The target is a HicA-related toxin-antitoxin protein from Hyphomicrobiales.

Target sequence: MPLPGEDAGAPVPMSSKRLEKMRTNPRNDWTIEDIVKVCRDLGMNCHRPSSGSHYTVSSGFLVGALTVPYKRPIKPVYIRQLVSLADAHVRASSGGAGE

Starting nanobody, numbered sequentially along the chain: QVQLVESGGGSVQAGGSLRLSCAASGNTSSINSAGWFRQAPGKEREGVAALITLIGSTYYADSVKGRFTVSLDNAKNTVYLQMNSLKPEDTALYYCAAGSKFGADILENEFLFDYWGQGTQVTVSA

Folding the sequences together gives this model.
Amino acid sequence: MPLPGEDAGAPVPMSSKRLEKMRTNPRNDWTIEDIVKVCRDLGMNCHRPSSGSHYTVSSGFLVGALTVPYKRPIKPVYIRQLVSLADAHVRASSGGAGE
Amino acid sequence: QVQLVESGGGSVQAGGSLRLSCAASGNTSSINSAGWFRQAPGKEREGVAALITLIGSTYYADSVKGRFTVSLDNAKNTVYLQMNSLKPEDTALYYCAAGSKFGADILENEFLFDYWGQGTQVTVSA
């Protein structure tokens, strides 16, 4: 079983074109599938619980999980929250690269 | 396990102020969000204010915007609710809640909170 923060299945890209589009236009017609793709691109966890109407988005490097109702369209406030979480994930995954 | 203890409730005349405190103890390292809920007799419990430390966001019910402020003292593991310009309709039992999940609907979804205090009474007289 991989250690926390490791993804045995794929190397993590350091960027996501989709995330950058979300940053500049959170009001676009974004879907939960778009969020899943961003998470895959960045090595974040995205999980639908067996019961409930919310996906959870988290990082192996951070405490906490963003919950997103999966009803389309995803409200822009959740897209902005995703962008904030993804930025924190990218910063944490580089481990304070200067040291 | 996390335990939450509210304090600072009491009676005050309309227009007055109170500051509620919620002290957290136990394994608080998993906590990333905290909030305040309130319940008046015969009514459903409703979200009042919340904060999410990971992304630096605060949320307020429309009925309290501009009057209430939620804040956190990390050194004390304590969340505060500053309540100004109190009105009789603010009378309620106020609960502190904490958890690791968040979202823009945090005040509408109690399932996001894993830990709850037992409440502190706020009574606002006309």

All structures and outcomes that follow are predictions from a structural model, and none has been verified by measurement.

## Mutant 1: Phe102Leu

The change Phe102Leu, in the binder's CDR3 loop, is expected to reduce affinity greatly. In the starting design, which serves as the baseline, Phe102 lies against target Ala65 and Leu66, and its backbone forms hydrogen bonds with the backbone of target Ala65 and Thr67. Leucine could offer the same backbone groups, yet the model cannot place this mutant reliably. The aromatic ring may be needed to seat the loop, and Phe102 stays.

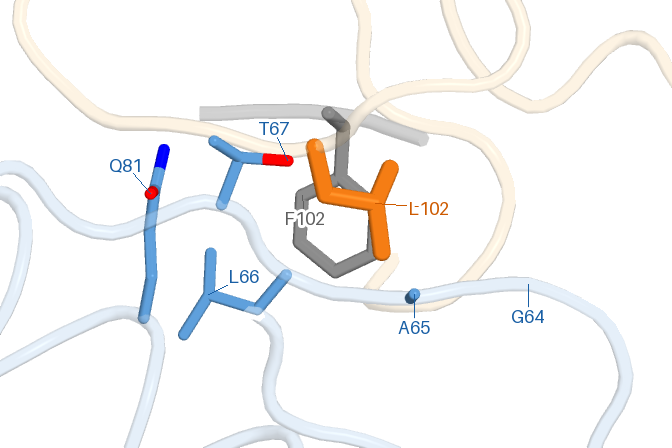
Phe102Leu, with the old side chain in gray, the new one in orange, and target Gly64, Ala65, Leu66, Thr67 and Gln81 in blue. Throughout, dashed lines are the polar contacts of just the one model drawn; the description keeps to bonds found in a majority of the models.

## Mutant 2: Phe102Ile

With Phe102Ile, the binder is far less likely to bind than the baseline, by the model. Again no dependable arrangement of the complex emerges. Two smaller aliphatic residues have now failed here, which suggests that the size and flat shape of phenylalanine matter beyond its hydrophobicity. The change is dropped.

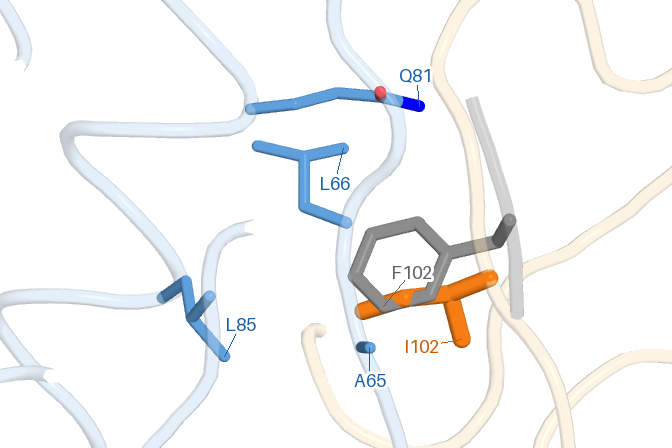
Phe102Ile, shown with target Ala65, Leu66, Gln81 and Leu85.

## Mutant 3: Ser100Arg

Ser100Arg, also in CDR3, is superior to the baseline by the score. Serine contributes only a main-chain hydrogen bond with target Ala65. Arginine keeps that bond, rests against target Gly64 and hydrogen-bonds to its backbone, while binder Leu54 also gains contact with Gly64. A glycine leaves the target's backbone exposed, which probably suits a long side chain tipped with hydrogen-bond donors. This mutant becomes the baseline.

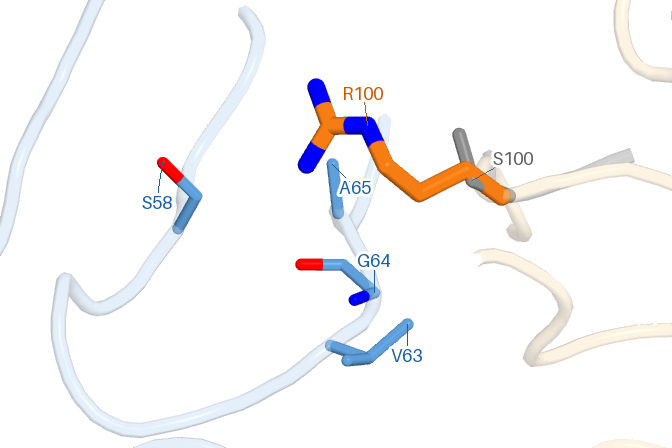
Ser100Arg, shown with target Ser58, Val63, Gly64 and Ala65.

## Mutant 4: Asn109Glu

The CDR3 change Asn109Glu is expected to enhance affinity. Asparagine makes no lasting contact with the target, whereas the longer glutamate forms a hydrogen bond with target His54. Binder Asp105 gives up its own bond to His54, gaining a salt bridge with target Lys75 and packing against target Tyr78. Binder Phe111 also regains a contact with His54 that it lost in the previous mutant. The benefit may come from this whole rearrangement, and Glu109 is carried forward.

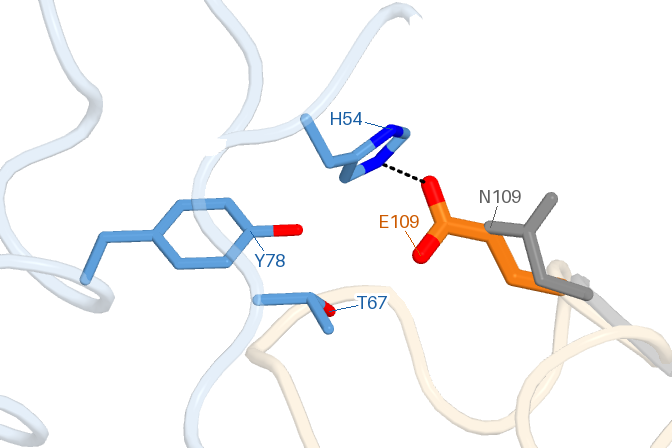
Asn109Glu, shown with target His54, Thr67 and Tyr78.

## Mutant 5: Asp105Tyr

Asp105Tyr, in CDR3, gives a mutant that is far inferior by the score. Aspartate pairs with the positive charge of target Lys75 and hydrogen-bonds to target Tyr78 through both side chain and backbone. Tyrosine replaces these bonds with packing against target Lys75, Val77 and Tyr78. Nearby, binder Glu109 switches from target His54 to Tyr78, and the backbone of binder Gly103 bonds to target Gln81. The new contacts apparently cannot make up for the lost polar ones, so Asp105 stays.

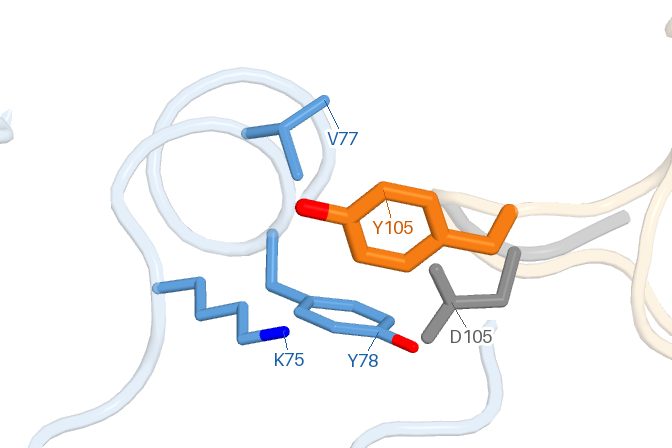
Asp105Tyr, shown with target Lys75, Val77 and Tyr78.

## Mutant 6: Asp105Glu

Asp105Glu is expected to reduce affinity sharply. Glutamate preserves the salt bridge with target Lys75 but loses both hydrogen bonds to target Tyr78, along with the packing against it. Charge alone thus seems insufficient: the shorter aspartate probably holds its carboxylate where it can serve both partners. The baseline is unchanged.

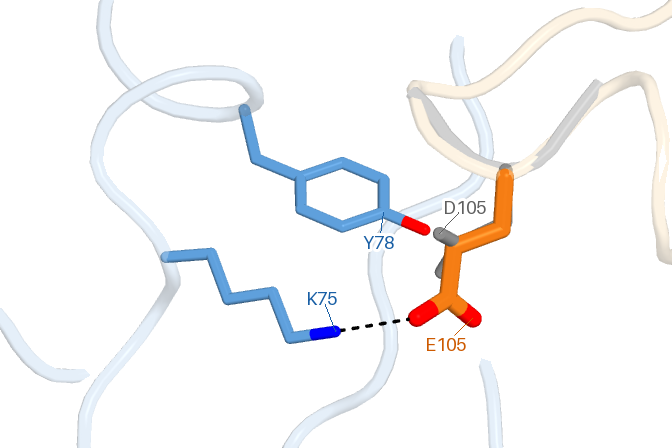
Asp105Glu, shown with target Lys75 and Tyr78.

## Mutant 7: Gly103Asp

Introducing Gly103Asp into CDR3 makes the design much less likely to bind, by the model. Glycine only grazes target Leu66, Thr67, Tyr78 and Gln81. Aspartate adds packing and hydrogen bonds with Thr67 and Tyr78, while binder Asp105 loses its backbone bond to Tyr78. The contacts alone do not explain so large a decline. One possibility is the cost of confining another negative charge close to binder Asp105 and Glu109. The change is discarded.

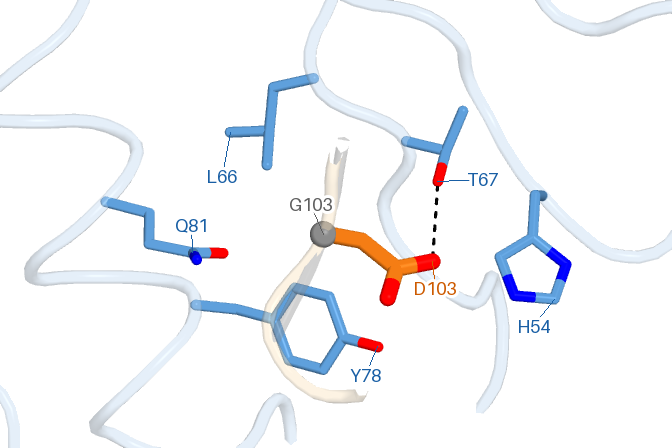
Gly103Asp, shown with target His54, Leu66, Thr67, Tyr78 and Gln81.

## Mutant 8: Ala104Pro

Ala104Pro, at the next CDR3 position, is superior by the score. Alanine touches Val77 and Tyr78 on a target helix, and its backbone hydrogen-bonds to target Gln81. Proline has no amide hydrogen to donate, and instead fits its ring against all three residues.

Binder Phe102 trades contact with target Gln81 for Gly64. The backbone bond from binder Asp105 to target Tyr78 disappears, as does the bond from binder Glu109 to target His54. A gain despite these losses suggests that snug packing, and perhaps a stiffer loop, outweighs them. Pro104 joins the baseline.

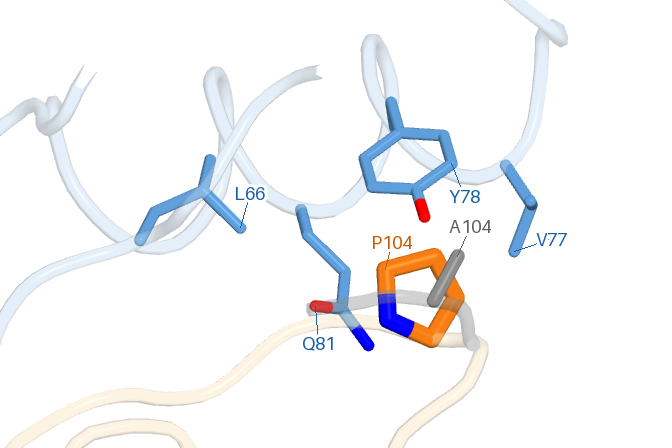
Ala104Pro, shown with target Leu66, Val77, Tyr78 and Gln81.

## Mutant 9: Asn32Met/Tyr59Phe

The pair Asn32Met/Tyr59Phe, in CDR1 and CDR2 respectively, is expected to reduce affinity greatly. In the baseline, Asn32 sits against target Val63 and Gly64, and Tyr59 hydrogen-bonds to target Gln81. Both changes remove polar groups, and the model finds no convincing way to position the mutant. Loss of the tyrosine hydroxyl is a plausible cause, but its effect cannot be separated from that of the longer methionine. Neither change is kept.

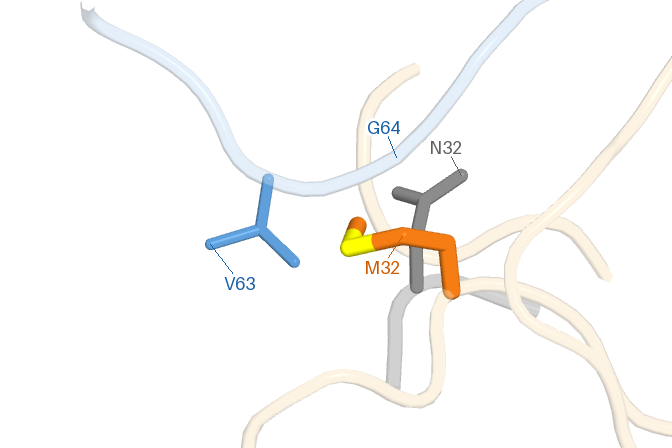
Asn32Met, shown with target Val63 and Gly64.

## Mutant 10: Phe111Trp

With Phe111Trp in CDR3, the design is about as likely to bind as the baseline, by the model. The larger ring retains phenylalanine's contact with target His54 and also reaches target Thr67, while binder Phe102 exchanges target Gly64 for Gln81. There appears to be room for tryptophan but no clear advantage, so Phe111 remains.

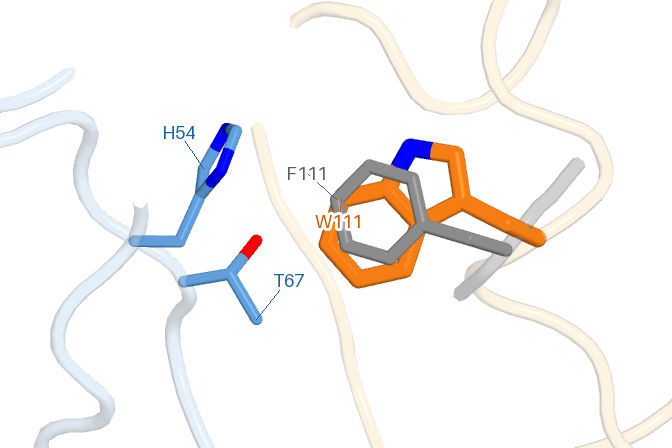
Phe111Trp, shown with target His54 and Thr67.

## Mutant 11: Leu54Phe

The CDR2 mutant Leu54Phe is inferior by the score. Leucine meets a hydrophobic patch formed by target Leu62 and Leu85, and phenylalanine extends this contact to target Ser84 and Ala88. Binder Glu109 recovers its bond to target His54, but binder Asn32 loses touch with target Val63. The bulkier ring may shift the neighbouring CDR1 loop, although the contacts give no clear cause. Leu54 is retained.

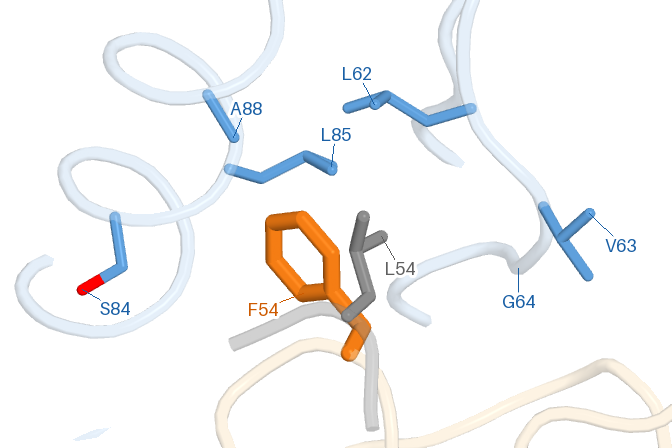
Leu54Phe, shown with target Leu62, Val63, Gly64, Ser84, Leu85 and Ala88.

## Mutant 12: Ser29Phe

Ser29Phe, in CDR1, is expected to leave affinity essentially unchanged. Serine and phenylalanine alike merely brush target Val63, so the added hydrophobic surface seems to find nothing to cover. The baseline keeps Ser29.

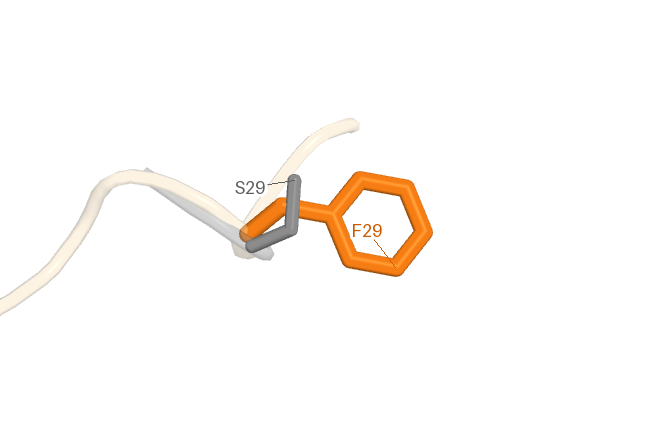
Ser29Phe, with no target residue near enough to be drawn.

## Mutant 13: Asn32Arg/Phe102Gly

Combining changes in CDR1 and CDR3, Asn32Arg/Phe102Gly is far inferior by the score. Arginine puts a long, charged side chain where Asn32 meets target Val63 and Gly64. Glycine removes the ring that lies along target Gly64, Ala65 and Leu66. The resulting complex is too uncertain for its contacts to be read. Loss of the ring would fit the earlier results at binder position 102, but arginine may also contribute, and both changes are dropped.

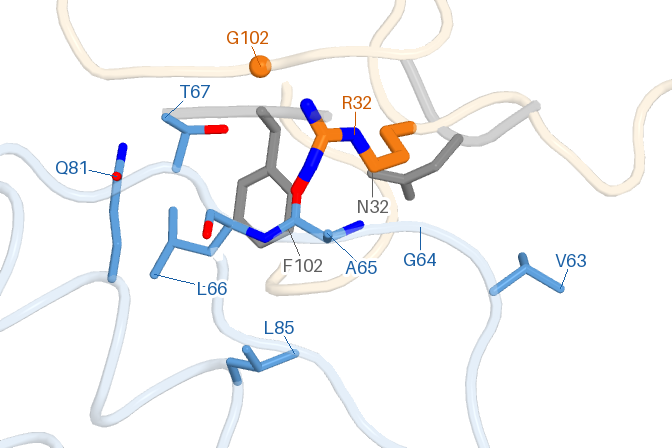
Asn32Arg/Phe102Gly, shown with target Val63, Gly64, Ala65, Leu66, Thr67, Gln81 and Leu85.

## Mutant 14: Pro104Phe

Pro104Phe leaves the design far less likely to bind, by the model. Proline fits against target Val77, Tyr78 and Gln81, whereas phenylalanine yields no reliable binding geometry. Since both alanine and proline are accommodated, the space between CDR3 and this helix probably admits only a compact residue. Pro104 stays.

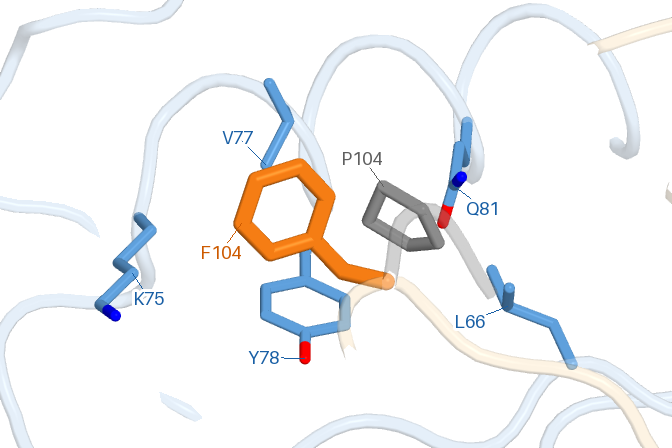
Pro104Phe, shown with target Leu66, Lys75, Val77, Tyr78 and Gln81.

## Mutant 15: Ser30Phe

The CDR1 mutant Ser30Phe is roughly level with the baseline by the score. As at binder position 29, neither side chain makes more than glancing contact with target Val63. This stretch appears to lie at the margin of the interface, and the change is not adopted.

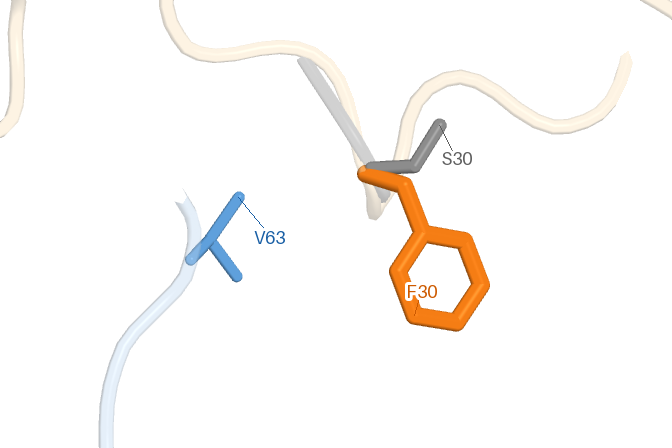
Ser30Phe, shown with target Val63.

## Mutant 16: Ile55Leu/Gly103Ser

Together, the CDR2 and CDR3 changes Ile55Leu/Gly103Ser are expected to enhance affinity. Leucine lies against target Gln81 and Ser84, as isoleucine does. Serine turns glycine's faint contact into packing and a hydrogen bond with target Tyr78. Binder Glu109 also bonds to Tyr78, and binder Phe102 regains contact with target Gln81.

Small and neutral, serine may engage Tyr78 without the penalty that aspartate seems to pay at the same position. Neither change is tested alone, however, so the credit belongs to the pair, and both are kept.

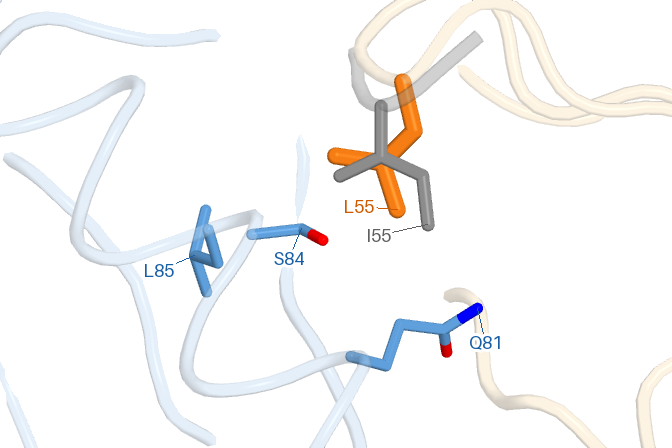
Ile55Leu, shown with target Gln81, Ser84 and Leu85.

## What this target wants from a binder

The best design overall is Ile55Leu/Ser100Arg/Gly103Ser/Ala104Pro/Asn109Glu. It is far superior to the starting nanobody by the score, and its interface is predicted with confidence.

Final sequence: QVQLVESGGGSVQAGGSLRLSCAASGNTSSINSAGWFRQAPGKEREGVAALITLLGSTYYADSVKGRFTVSLDNAKNTVYLQMNSLKPEDTALYYCAAGRKFSPDILEEEFLFDYWGQGTQVTVSA

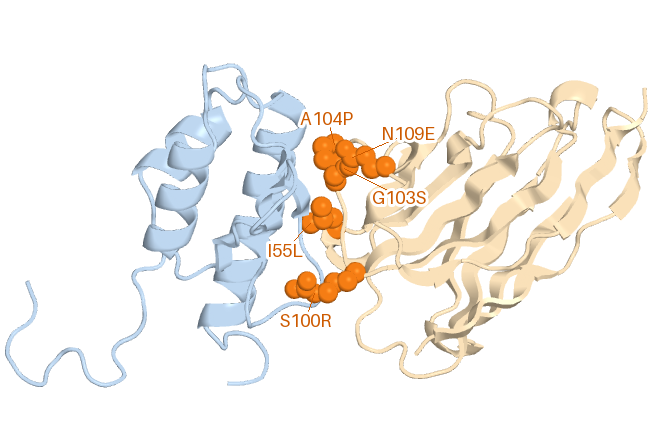
The whole final complex, with the target in pale blue, the binder in pale orange and the side chains that differ from the start as orange spheres.

The predictions favor a CDR3 whose backbone, at positions 100 and 102, pairs with target Ala65 and Thr67. Arginine at 100 adds contact with target Gly64, and phenylalanine at 102 packs between target residues 64 to 66 and the helix bearing Gln81 and Leu85. Facing that helix, the binder does best with a compact proline at 104 and an aspartate at 105 that reaches both target Lys75 and Tyr78. Glutamate at 109 adds a further hydrogen bond, as does serine at 103, which is favored in combination with leucine at 55.

Around this core, binder Leu54 and Leu55 supply aliphatic packing, Tyr59 bonds to target Gln81, and binder Asn32 rests against target Val63 and Gly64. Either phenylalanine or tryptophan at binder position 111 can cover target His54.

The predictions disfavor smaller aliphatic residues at binder position 102, aspartate at 103, a bulky ring at 54 or 104, and a longer or aromatic side chain at 105. They also argue against removing the polar groups at 32 and 59 together, and show no gain from phenylalanine at 29 or 30. On this surface, matching the length, shape and charge of each side chain to its site appears to count for more than adding contacts.